The target was an M15 family metallopeptidase from Hyphomicrobiales.

Target sequence: MTDLSTAMRAMIDQKFVASQRYKDQQHRANIEGAHADILEFGKRLVTRMRKQGVPLFILNCVRGEAAQEEYYRTGMSRAKYGQSAHNFGMAVDIIHGRKAYDLDRKSWDLLGHIGKEISVQAGIPITWGGDFISLWDPAHWELKEWRKMSQGLKPFP

Starting minibinder: MTKEEFIELFKKNPIEFWKVYFSFVPPGDALIIQVEDANDDGDEEAFEKLMDEAYKKMMKKEGE

Backbone model:
Amino acid sequence: MTDLSTAMRAMIDQKFVASQRYKDQQHRANIEGAHADILEFGKRLVTRMRKQGVPLFILNCVRGEAAQEEYYRTGMSRAKYGQSAHNFGMAVDIIHGRKAYDLDRKSWDLLGHIGKEISVQAGIPITWGGDFISLWDPAHWELKEWRKMSQGLKPFP
Amino acid sequence: MTKEEFIELFKKNPIEFWKVYFSFVPPGDALIIQVEDANDDGDEEAFEKLMDEAYKKMMKKEGE
Repeated sequence: MTDLSTAMRAMIDQKFVASQRYKDQQHRANIEGAHADILEFGKRLVTRMRKQGVPLFILNCVRGEAAQEEYYRTGMSRAKYGQSAHNFGMAVDIIHGRKAYDLDRKSWDLLGHIGKEISVQAGIPITWGGDFISLWDPAHWELKEWRKMSQGLKPFP
Repeated sequence: MTKEEFIELFKKNPIEFWKVYFSFVPPGDALIIQVEDANDDGDEEAFEKLMDEAYKKMMKKEGE
């Protein structure tokens, strides 16, 4: 309980939440053609945390071939083009507007917990990248059945 | 675009700046957040250094 309170406080930035910079961040990601469920999930997580003074935003959603190849080349993703939920608009990366990825483990774990609660409440099955075994990816959220859902679809160009 | 135009765009229209910059640089790259932090903090020396790094990165990617 005390650790969860500390984890939340470490992410709070009320001044930044009120800033124009944070408002502009709400438009940063390419969401064109993204699945409605992952967008609803992302909106709920961002909104819930903003109400607590934590300025989360969606950094990345739809990722096409060029971007995915660069992610793979640089080690930001273990997936090649067509093998990531982002290539089908079925994932979002959500980070802190000031700290970016630089949150301590307990803060990330708190966000993982809250995102799982939102998944249940919204009826949107989700896999959290913080539970990945091979590459810990705590900013990452994807639709749980994205591989089945994307069968027969072309990945975004 | 020139470095001066790049800096002017950053300051006047952040949304358009992001569209231009991230058409060349992967969206997961955190350098621009550091530039924005330096600008907000009034750290002119850090801002100049980080902005120069961002401009060079974009120009390198554009030439690829």

Every structure and binding effect described here was predicted by computation, not measured.

The first step, A30L+I33F, ranked better than the starting design and became the parent, the design on which further substitutions were made. The starting binder had no reliable placement on the target. With two larger hydrophobic side chains on helix 3, it found one: Leu30 rested against the target's Tyr101, and Phe33 against its Arg28, Phe57, Ile95 and Ala100. The added nonpolar surface probably helped, though the credit could not be divided between the substitutions.

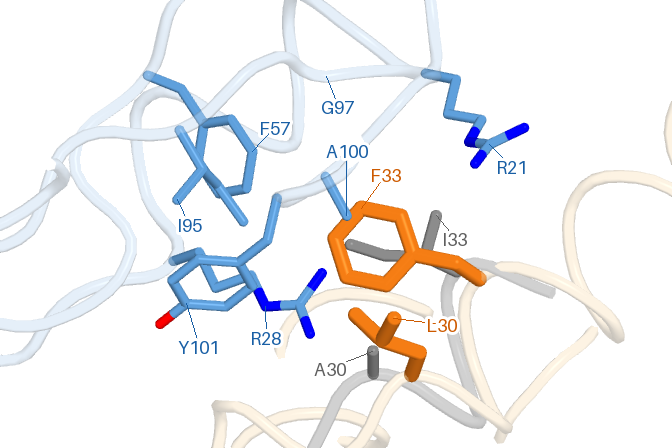
A30L+I33F near target residues including Arg28, Phe57 and Tyr101, with old side chains in gray, new ones in orange and target residues in blue. Each close-up shows one of several predicted models, with close polar atoms joined by dashes; the discussion ignores those that don't recur across predictions.

L30Q+E64I scored below the parent and was dropped. The parent's Leu30 had leaned on target Tyr101, while its terminal Glu64 formed a salt bridge with target Arg73, despite lying near the like-charged Glu70. With both replaced, the binder could no longer be placed with confidence, and either loss might have been responsible.

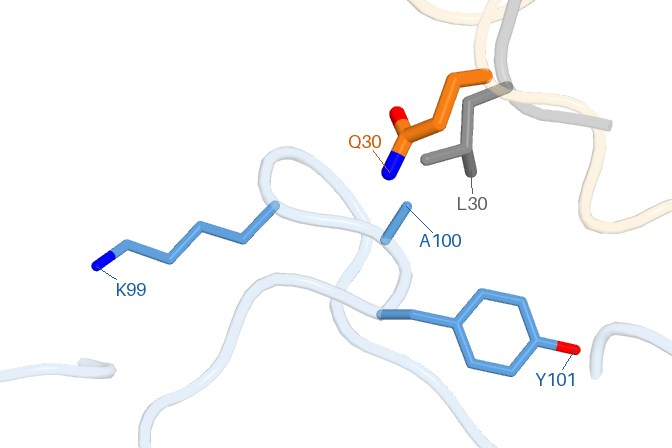
L30Q beside target Lys99, Ala100 and Tyr101.

With E36Y, predicted affinity was far lower. Glu36, on the binder's helix 3, had packed against target Arg21 and formed a salt bridge with it. Tyrosine lacks the negative charge for that pairing, which may explain why the variant had no dependable binding position. The parent kept Glu36.

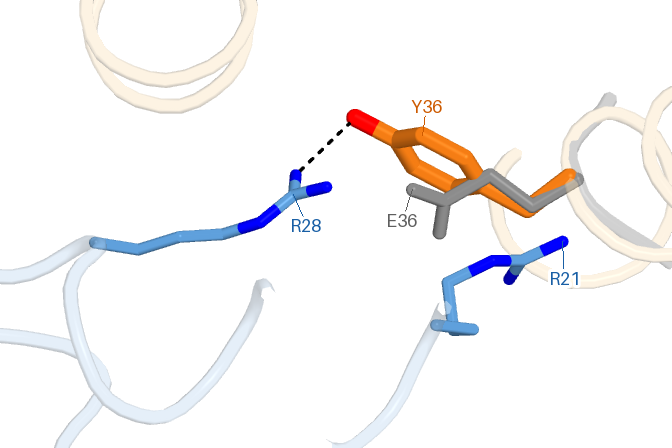
E36Y with target Arg21 and Arg28.

G28A ranked about level with the parent and was not adopted. In the loop before helix 3, the binder's Gly28 had only grazed target Leu59, Tyr71, Met76 and Tyr101. Alanine's methyl group allowed packing against Tyr71, and salt bridges appeared from binder Glu36 to target Arg28 and from binder Asp40 to target Arg98. These additions brought no clear advantage.

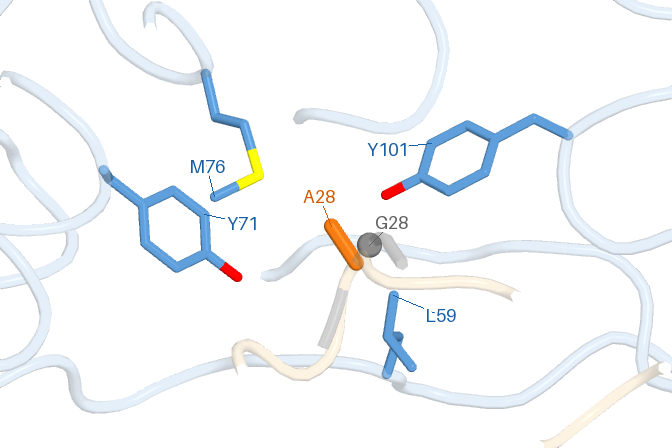
G28A among target Leu59, Tyr71, Met76 and Tyr101.

E36M was predicted to impair binding severely and was discarded. Methionine is long and flexible like glutamate, but cannot form the salt bridge to target Arg21, and no convincing complex emerged. This suggested that the charge mattered more than the shape.

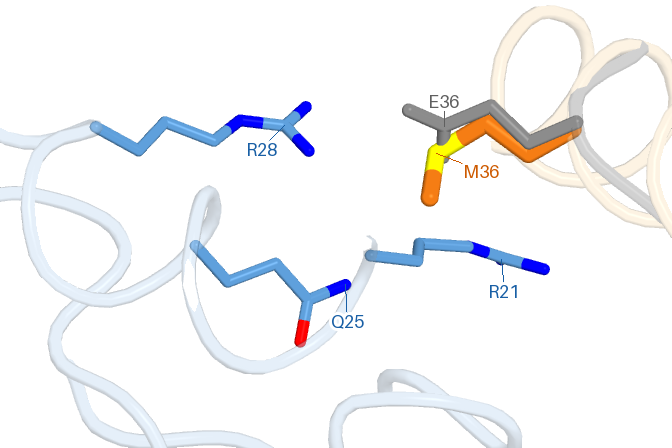
E36M, laid onto the parent's pose, near target Arg21, Gln25 and Arg28.

F22Y scored above the parent and was carried forward. On the binder's helix 2, Phe22 already lay against target Arg28. Tyrosine preserved that packing and added a hydrogen bond to the same residue. Arginine offers both a flat face and hydrogen bond donors, so a ring tipped with a hydroxyl plausibly made fuller use of it.

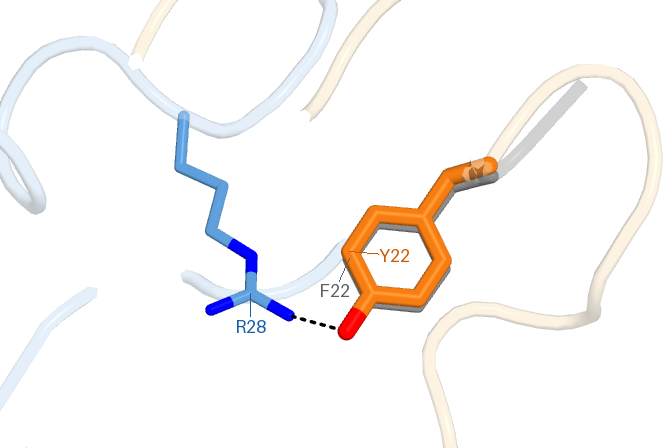
F22Y next to target Arg28.

P27F ranked worse, so the proline stayed. This binder loop residue had packed on target Tyr71, and phenylalanine reached both Tyr71 and Asn60. The wider contact did not explain the decline, though proline's rigidity may have helped hold the loop in shape.

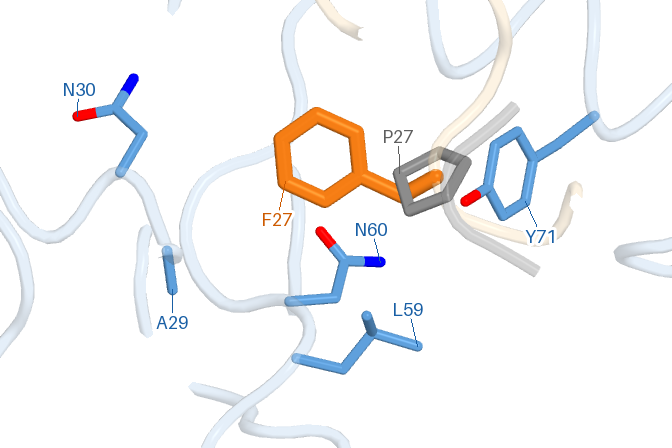
P27F with target residues including Leu59, Asn60 and Tyr71.

E36W scored far below the parent and was rejected. The bulky indole removed the salt bridge to target Arg21, and the binder's placement again became uncertain. Three different uncharged side chains had now fared alike, pointing to the lost carboxylate as the common cause.

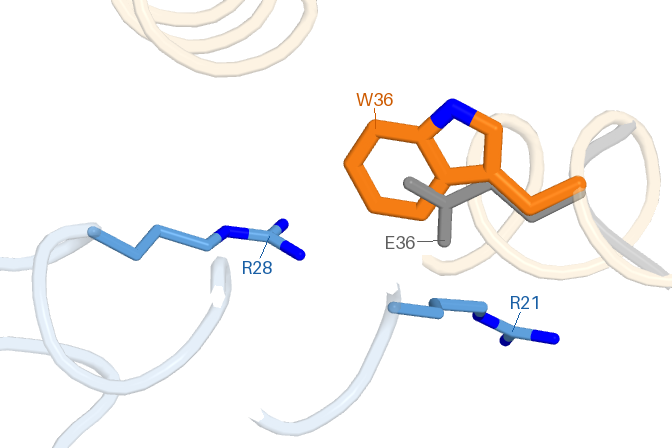
E36W, superimposed on the parent's pose, beside target Arg21 and Arg28.

Predicted affinity was far higher with D37N, which became the new parent. Asp37, on the binder's helix 3, had formed salt bridges with target Arg21 and Arg98. Asparagine hydrogen bonded to both instead, kept the packing on Arg98 and added a hydrogen bond to its backbone. Binder Phe33 also gained contact with target Gly97 and Arg98. An amide can donate hydrogen bonds as well as accept them, which may have suited this spot better than a charge.

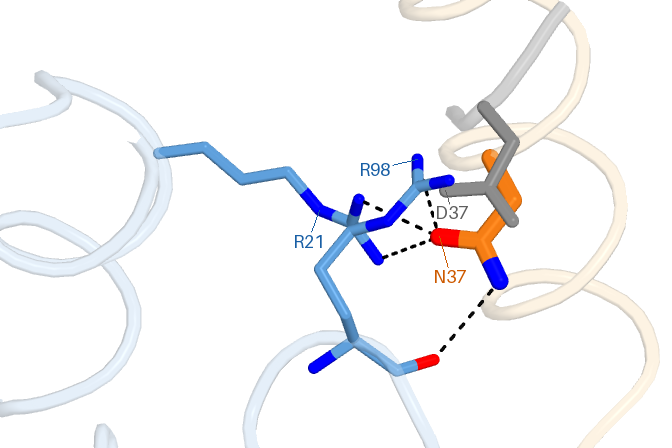
D37N with target Arg21 and Arg98.

Y22W ranked far worse and was set aside. Where tyrosine had packed on and hydrogen bonded to target Arg28, tryptophan made no lasting contact. Its helix 2 neighbours suffered too: Ile15 lost target His27, and Trp18 lost target Asp24 and Gln25. The larger ring seemed to unsettle this helix, outweighing contacts gained on helix 3.

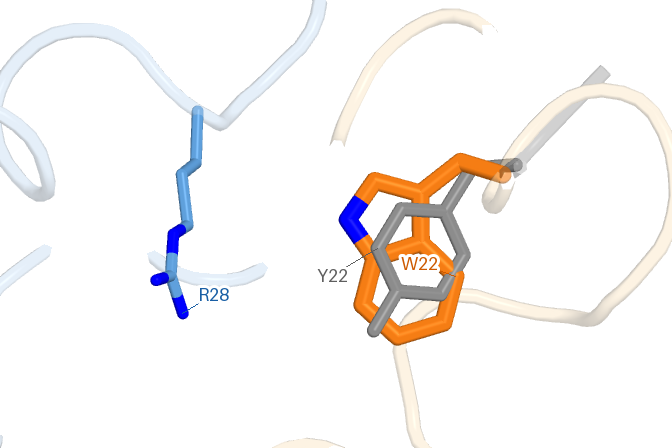
Y22W beside target Arg28.

Y55W was predicted to impair binding and was not kept. Neither side chain at this helix 4 position touched the target consistently. Binder Phe33 traded target Arg98 for Ile95, but the contacts offered no clear explanation.

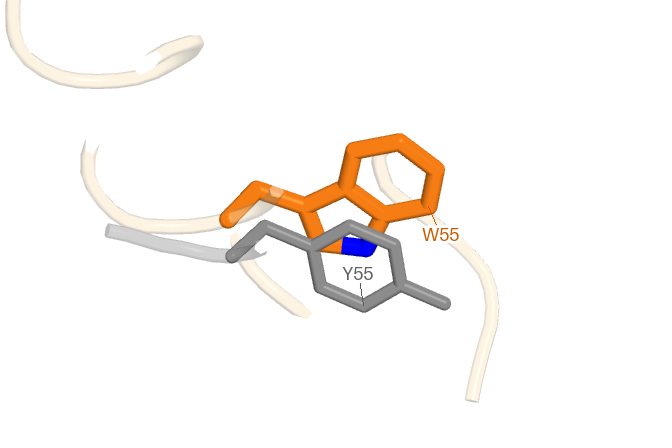
Y55W, with no target residue close enough to be drawn.

F33I, which restored the starting residue, ranked better and was taken into the parent. Phenylalanine had touched target Phe57, Gly97, Arg98 and Ala100, whereas isoleucine packed only on Phe57. The contacts alone did not account for the gain, although a smaller side chain may have let helix 3 sit more comfortably. The result hinted that Leu30 had driven the first step's improvement, but the binder had since changed at two other positions.

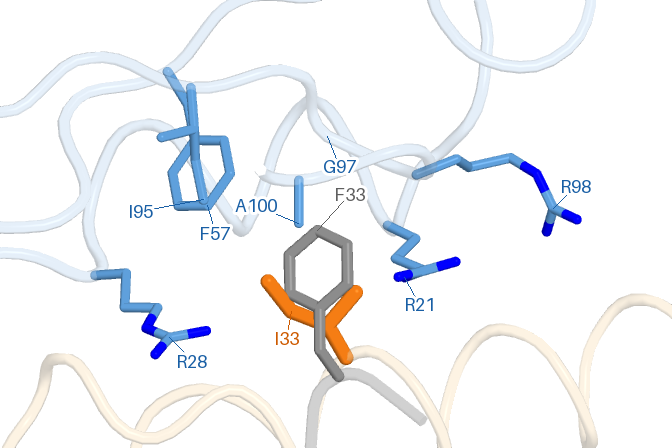
F33I among target residues including Phe57, Gly97, Arg98 and Ala100.

L30F gave a much lower predicted affinity, and leucine was retained. Both side chains packed on target Ala100 and Tyr101, so the differences lay elsewhere. Binder Pro27 lost its backbone hydrogen bond to target Arg28 and its packing on Asn60, and binder Ile15 parted from target His27, while the binder's Asp29 and Ile33 made new contacts. The rigid ring probably nudged the binder into a less favorable position.

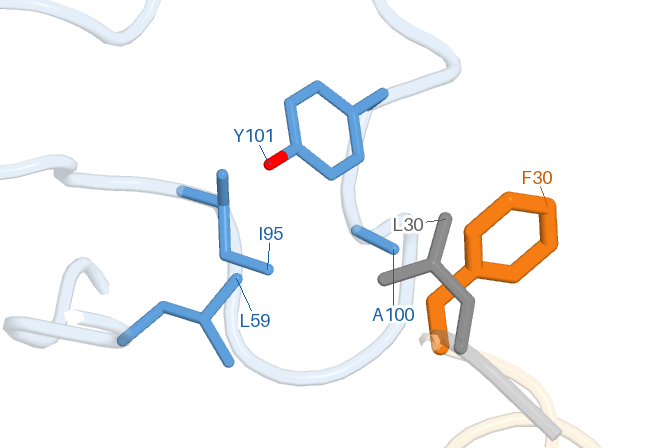
L30F near target Leu59, Ile95, Ala100 and Tyr101.

E4K+Y22W scored far below the parent, which stayed unchanged. Position 4, on the binder's helix 1, had no stable target contact with either charge. Trp22 did lie against target Arg28 this time, but without tyrosine's hydrogen bond. Despite some gains on helix 3, binder Ile15 and Pro27 lost the same contacts as in the previous step. Tryptophan was the likelier cause, given its result alone.

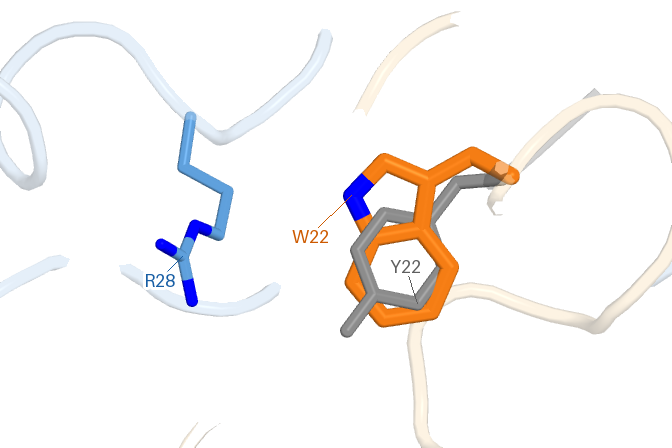
The Y22W substitution of E4K+Y22W, with target Arg28.

I15V+Y22W ranked worse and was also left behind. On helix 2, the shorter Val15 touched target Asp24 instead of His27, and Trp22 packed on target Arg28 and Leu59 without a hydrogen bond. Binder Trp18 lost target Asp24 and Gln25, and binder Pro27 lost its backbone bond to target Arg28. Every Trp22 variant had given up tyrosine's hydrogen bond and disturbed other contacts, a plausible shared reason for their results.

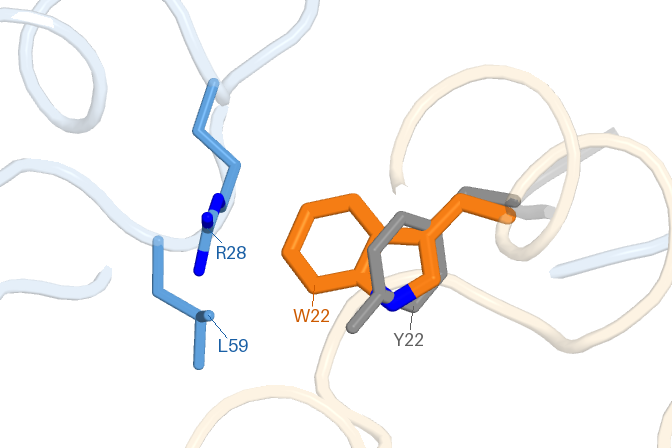
The Y22W substitution of I15V+Y22W, with target Arg28 and Leu59.

N13D left predicted affinity essentially unchanged and was not carried forward. Neither asparagine nor aspartate at this binder loop position engaged the target steadily, so the added charge probably had little to act on.

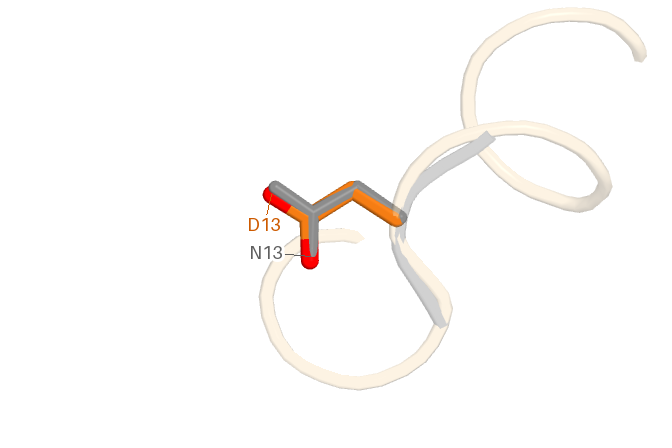
N13D, with no target residue near enough to show.

The best design overall combined F22Y+A30L+D37N. It ranked far better than the start and had a confidently predicted interface.

Final sequence: MTKEEFIELFKKNPIEFWKVYYSFVPPGDLLIIQVENANDDGDEEAFEKLMDEAYKKMMKKEGE

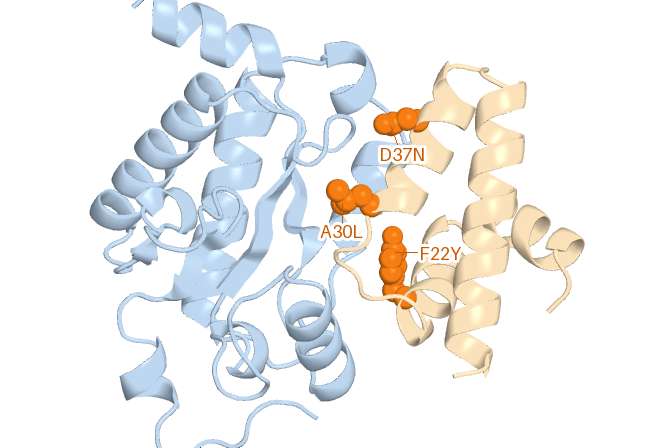
The whole final complex, with the target in pale blue, the binder in pale orange and the side chains that differ from the start as orange spheres.

The predictions favored a binder that met the target's Arg21 and Arg98 with a polar face on helix 3. That meant glutamate at position 36 for the salt bridge to Arg21, and a neutral asparagine at 37 for hydrogen bonds to both arginines and the Arg98 backbone. Binder Asp40 and Asp41 supplied further salt bridges, though neither was varied. On the same helix, medium-sized aliphatic side chains were preferred: leucine at 30 against target Ala100 and Tyr101, and isoleucine at 33 against target Phe57.

Around target Arg28, the favored arrangement was tyrosine at binder position 22, offering both a ring and a hydrogen bond, with proline at 27 bonding through its backbone. The binder's Ile15 and Trp18 covered target Asp24, Gln25 and His27, while its Pro26 and Gly28 met target Tyr71. The predictions argued against removing the charge at 36, placing tryptophan at 22 or 55, or using phenylalanine at 27, 30 or 33, even where the larger side chain touched more of the target.